# Designing a minibinder for a putative sigma-54 modulation protein

The target is a putative sigma-54 modulation protein from Fibrobacterota, or possibly one domain of it.

Target sequence: MDVQISARHCTISDTLQDHLKEEVEALGKFYPNITSASIVLDRISDLSRHCEISLNVKGAVVVASADEENMGKAIDTALERAKVQLKKANEKQKAHQAEPVSNVTTPQ

Starting binder sequence: DSDSDSDIEDQISLLIWILWRLVDRSPDFSKKEKKKIKKLAKELEKDGYDKKLLKEFVREVKKNTSPKTRKIIKKFAAEAMALMSQ

Every structure and outcome here is a computed prediction, with no experiment to confirm it.

## Step 1

Q: What is the expected binding outcome of p.Gln11Lys/p.Arg25Tyr in the starting binder?

A: Probably greatly diminished binding. Originally, binder Gln11 touches target Ile12 and Leu16 and hydrogen-bonds to the target's Ser13 backbone, while binder Arg25 forms a salt bridge with target Glu23. Tyrosine cannot supply that charge, but the variant has no reliable modelled placement, so the cause is uncertain. The starting design remains the template, the best design so far.

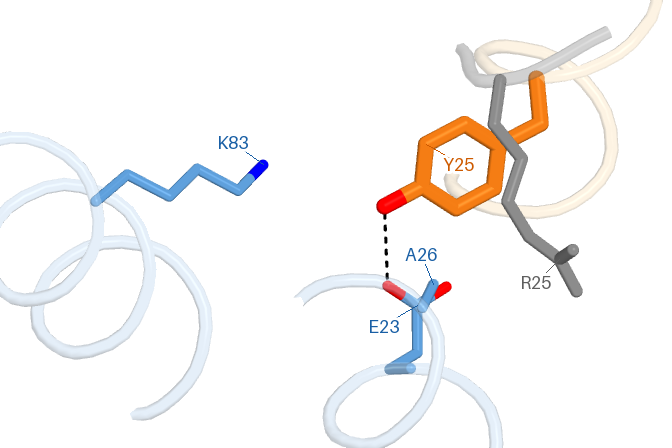
Binder edit p.Arg25Tyr near target Glu23, Ala26 and Lys83, with the old side chain gray, the new one orange and target residues blue. The close-ups each come from a single predicted structure, whose polar contacts are dashed; the text goes by what most predictions agree on, which may be fewer bonds.

## Step 2

Q: What consequence does p.Asp10Glu/p.Glu45Asp have for binding?

A: Predicted binding becomes much weaker. In the template, binder Asp10 pairs with target Arg49 and lies against target Met71, while binder Glu45 touches target Asn70. Both edits preserve charge, suggesting that reach matters, though the variant's placement is too uncertain to show how. The template stays.

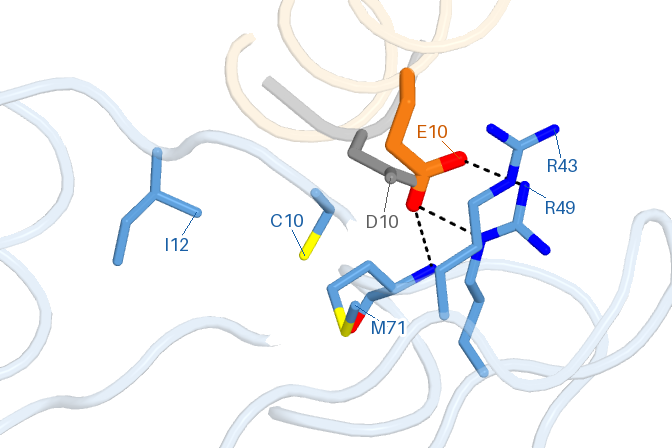
Binder edit p.Asp10Glu with target Arg43, Arg49 and Met71.

## Step 3

Q: Does p.Ile18Met leave binding intact?

A: No, it is predicted to impair binding. Methionine keeps isoleucine's contact with target His19 and adds target Leu16. However, binder Gln11 loses its hold on target Ile12 and Ser13, and binder Ser6 leaves target Arg43. The longer side chain may shift the first helix, outweighing gains elsewhere. The edit is dropped.

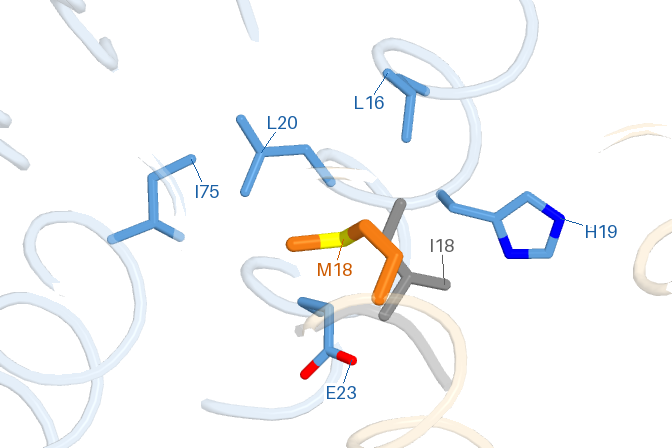
Binder edit p.Ile18Met with target Leu16 and His19.

## Step 4

Q: What is the expected binding outcome of p.Gly48Leu?

A: Probably improved binding. This binder loop position goes from no steady contact to merely grazing target Asn70, while binder Glu45 gains a backbone hydrogen bond to that residue. Leucine may help indirectly by settling the loop. The edit enters the template.

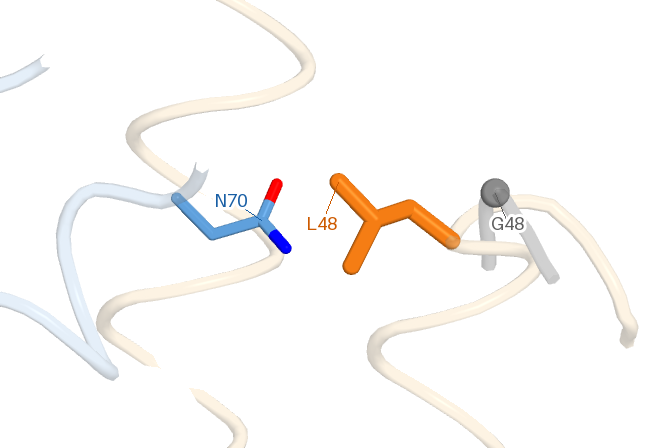
Binder edit p.Gly48Leu beside target Asn70.

## Step 5

Q: What consequence does p.Leu14Ile have for binding?

A: Predicted binding becomes stronger. Leucine on the binder's first helix touches target Ile12 and Leu16; isoleucine keeps these and also reaches target Met71 and Ile75. Branching closer to the backbone appears to fit this hydrophobic patch better. The edit is carried forward.

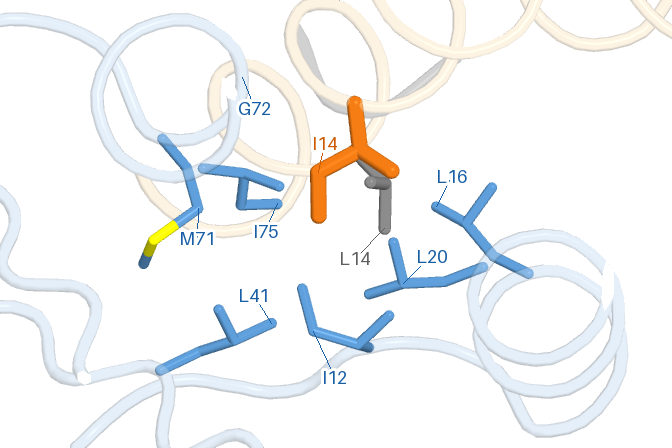
Binder edit p.Leu14Ile among target Ile12, Leu16, Met71 and Ile75.

## Step 6

Q: Does p.Asp10Trp leave binding intact?

A: No, it severely impairs predicted binding. Tryptophan reaches target Ala7, Cys10 and Leu41 but gives up aspartate's salt bridge to target Arg49, which binder Glu9 takes over. Binder Asp7 also loses target Thr11. The bulky ring seems to disrupt polar pairings worth more than the surface it covers. The template stays.

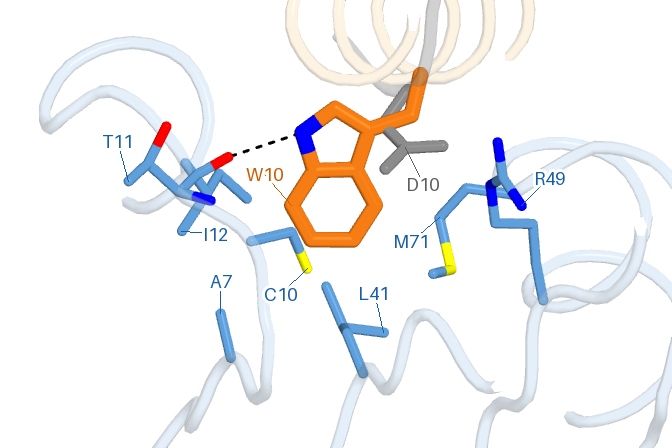
Binder edit p.Asp10Trp with target Ala7, Cys10, Leu41, Arg49 and Met71.

## Step 7

Q: What is the expected binding outcome of p.Ser6Asn?

A: Probably unchanged binding. Asparagine keeps serine's contact with target Arg43 and adds hydrogen bonds to target Asp46 and Arg49. These may only replace bonds that the groups would otherwise make with water. The template keeps Ser6.

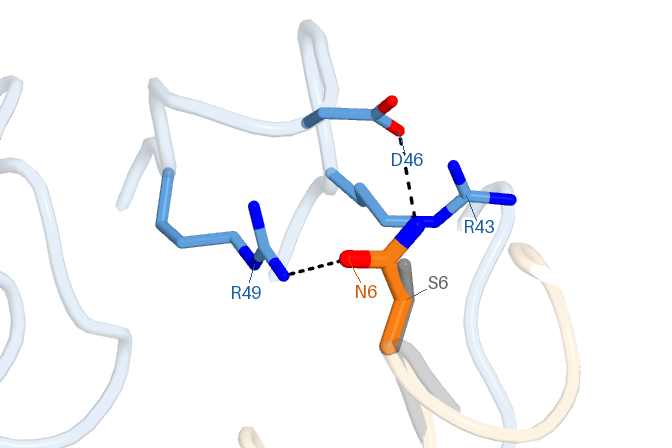
Binder edit p.Ser6Asn with target Arg43, Asp46 and Arg49.

## Step 8

Q: What consequence does p.Glu45Trp have for binding?

A: Predicted binding becomes stronger. On the binder's second helix, tryptophan retains the contact and backbone hydrogen bond with target Asn70 and spreads across target Gly72, Lys73 and Asp76. Glycine's lack of a side chain plausibly leaves room for a flat ring. The edit joins the template.

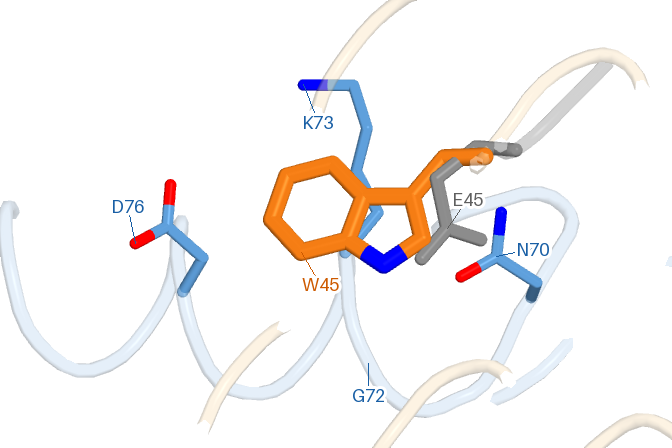
Binder edit p.Glu45Trp with target Asn70, Gly72, Lys73 and Asp76.

## Step 9

Q: Does p.Ser13Asn/p.Arg25Ile leave binding intact?

A: No, predicted binding suffers greatly. Binder Asn13 still touches target Asn70 but loses serine's hydrogen bond to the target's Gly72 backbone. Binder Ile25 cannot replace arginine's salt bridge to target Glu23, and binder Lys38 also parts from target Asp76. Either edit could be responsible, and both are dropped.

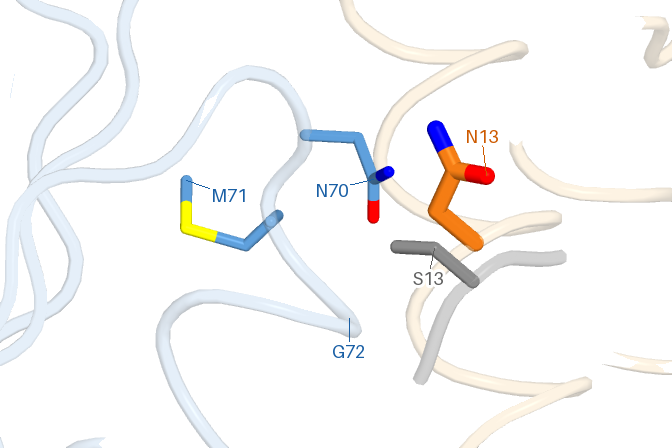
Binder edit p.Ser13Asn with target Asn70, Met71 and Gly72.

## Step 10

Q: What is the expected binding outcome of p.Asp10Glu/p.Ile14Leu?

A: Probably greatly diminished binding. Binder Glu10 keeps the salt bridge to target Arg49, but binder Leu14 loses target Ile12 and Ile75, and binder Asp7 and Gln11 lose backbone bonds to target Thr11 and Ser13. Undoing step 5 likely costs something, and the longer acid may add to it. The template stays.

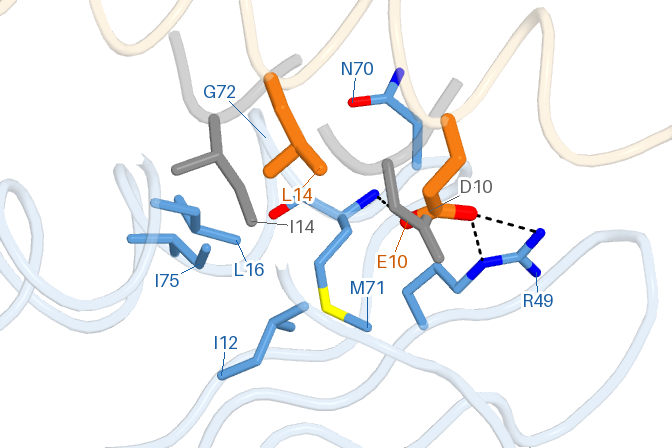
Binder edits p.Asp10Glu/p.Ile14Leu with target Ile12, Leu16, Arg49, Met71 and Ile75.

## Step 11

Q: What consequence does p.Leu48Gln have for binding?

A: Predicted binding becomes much weaker. Neither side chain steadily touches the target, so direct contacts cannot explain this. Elsewhere, binder Lys38 loses target Asp76 and binder Arg21 loses target Leu79. Together with step 4, this suggests that leucine supports the binder's own shape. The template keeps Leu48.

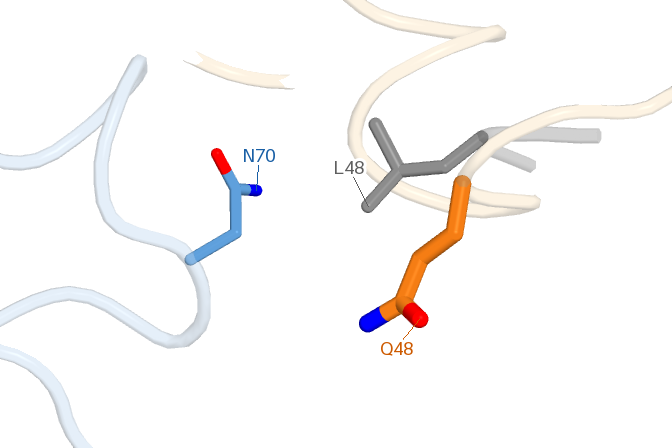
Binder edit p.Leu48Gln near target Asn70.

## Step 12

Q: Does p.Glu79Asp leave binding intact?

A: Yes, predicted binding is essentially untouched. Glutamate on the binder's fourth helix only brushes target Thr15, and the shorter aspartate makes no steady contact, so there seems little to lose. The template is unchanged.

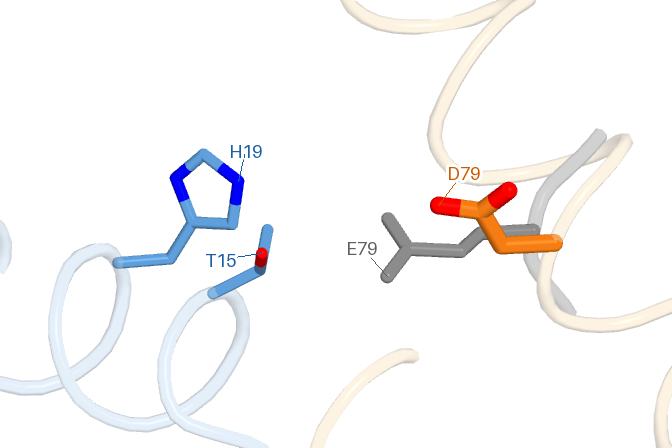
Binder edit p.Glu79Asp near target Thr15 and His19.

## Step 13

Q: What is the expected binding outcome of p.Ser6Gln/p.Trp17Phe?

A: Probably improved binding. Binder Gln6 keeps target Arg43, reaches target Asp46 and hydrogen-bonds to target Arg49. Binder Phe17 gives up tryptophan's contact with target Glu23 and hydrogen bond to target Asp76, but stays against target Leu20, Gly72, Ile75 and Asp76 and gains target Leu79. Binder Ile14 now meets target Leu20 too. The smaller ring may seat more snugly, but neither edit is tested alone. Both enter the template.

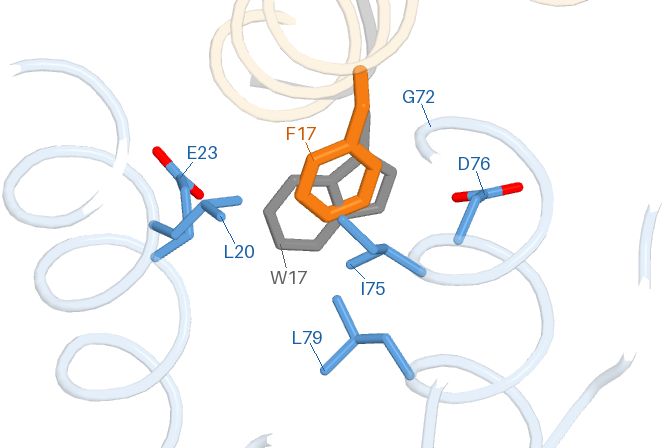
Binder edit p.Trp17Phe with target Leu20, Gly72, Ile75, Asp76 and Leu79.

## Step 14

Q: What consequence does p.Ile18Leu/p.Glu79Thr have for binding?

A: Predicted binding becomes stronger. Binder Ile18 touches target Leu16, His19 and Leu20, whereas leucine keeps only His19. Binder position 79 has no steady contact before or after. The contacts do not explain the gain, and neither edit can take sole credit. Both are carried forward.

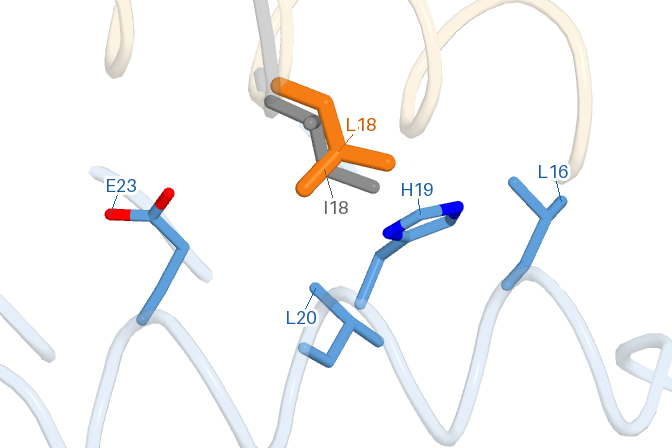
Binder edit p.Ile18Leu with target Leu16, His19 and Leu20.

## Step 15

Q: Does p.Asp7Glu leave binding intact?

A: Yes, the prediction is about the same. Glutamate still touches target Thr11 but loses aspartate's hydrogen bond to its backbone and salt bridge to target Arg43. These links near the binder's N-terminus may contribute little by themselves. The template keeps Asp7.

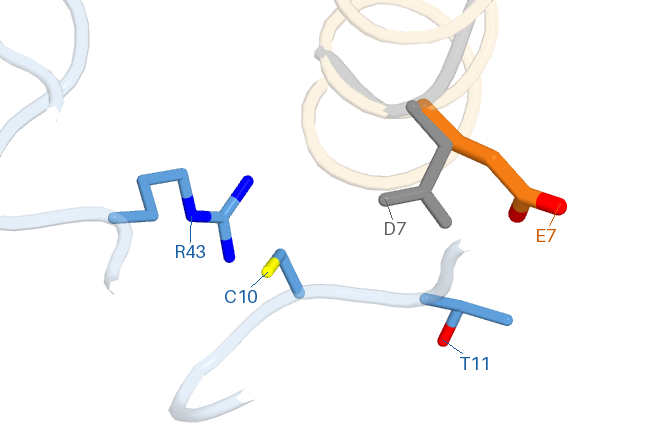
Binder edit p.Asp7Glu with target Cys10, Thr11 and Arg43.

## Step 16

Q: What is the expected binding outcome of p.Asp10Ala/p.Phe76Leu?

A: Probably diminished binding. Binder Ala10 loses the salt bridge to target Arg49 and only skims target Ile12, Arg49 and Met71. Binder Leu76 retains phenylalanine's contact with target His19. The missing acid is the likelier cause, although the pairing leaves this unproven. Both edits are dropped.

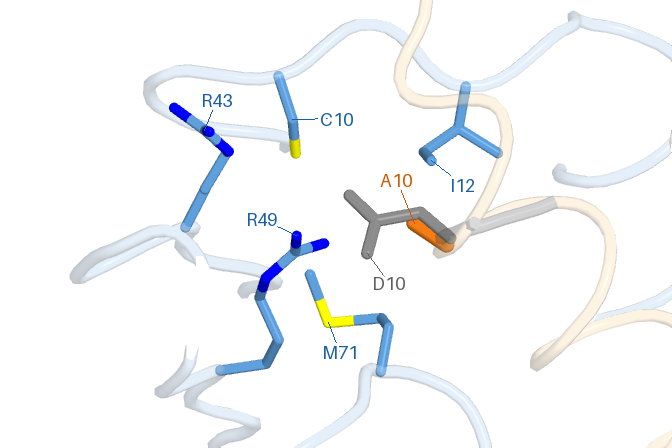
Binder edit p.Asp10Ala with target Ile12, Arg49 and Met71.

## Step 17

Q: What consequence does p.Phe76His have for binding?

A: Essentially none is predicted. Histidine rests against target His19 as phenylalanine does, suggesting that this spot on the binder's fourth helix also accepts a more polar ring. The template keeps Phe76.

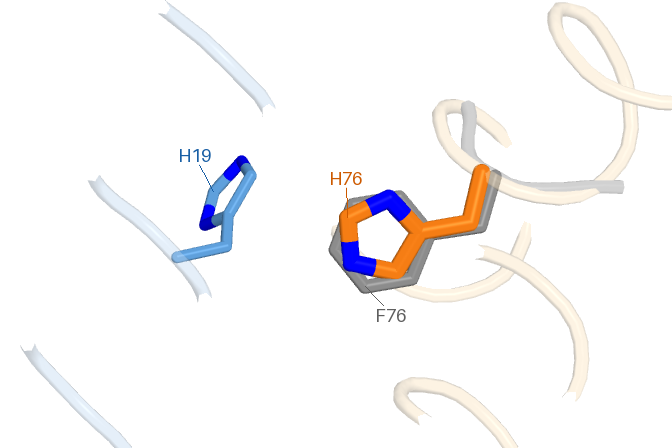
Binder edit p.Phe76His beside target His19.

## What this target wants from a binder

The best design is the template from step 14, carrying p.Ser6Gln/p.Leu14Ile/p.Trp17Phe/p.Ile18Leu/p.Glu45Trp/p.Gly48Leu/p.Glu79Thr. It is predicted to bind far better than the start, with a confidently modelled interface.

Final binder sequence: DSDSDQDIEDQISILIFLLWRLVDRSPDFSKKEKKKIKKLAKELWKDLYDKKLLKEFVREVKKNTSPKTRKIIKKFAATAMALMSQ

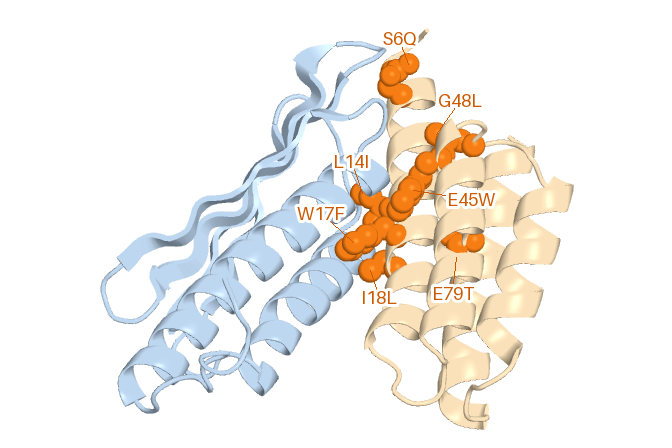
The final complex, with the target pale blue, the binder pale orange and side chains that differ from the start as orange spheres.

The predictions favor a hydrophobic center on the binder's first helix, with Ile14 and Phe17 covering the patch formed by target Ile12, Leu16, Leu20, Met71, Ile75 and Leu79. They also favor a broad ring at binder position 45, over target Asn70 to Asp76, and leucine at binder position 48 despite its lack of steady contact. Binder Gln6, Leu18 and Thr79 are supported only as parts of paired edits, as is Phe17.

Around that center, the predictions favor short, acidic binder Asp10 facing target Arg49; every variant replacing it fares worse, though only tryptophan is tried alone. On evidence from paired edits, they also favor keeping binder Ser13 against the target's Gly72 backbone and binder Arg25 opposite target Glu23. Binder positions 7, 76 and 79 tolerate the modest single edits tried.

The predictions argue against tryptophan at binder position 10, methionine at 18 and glutamine at 48, and against assuming that more contacts always make a better design.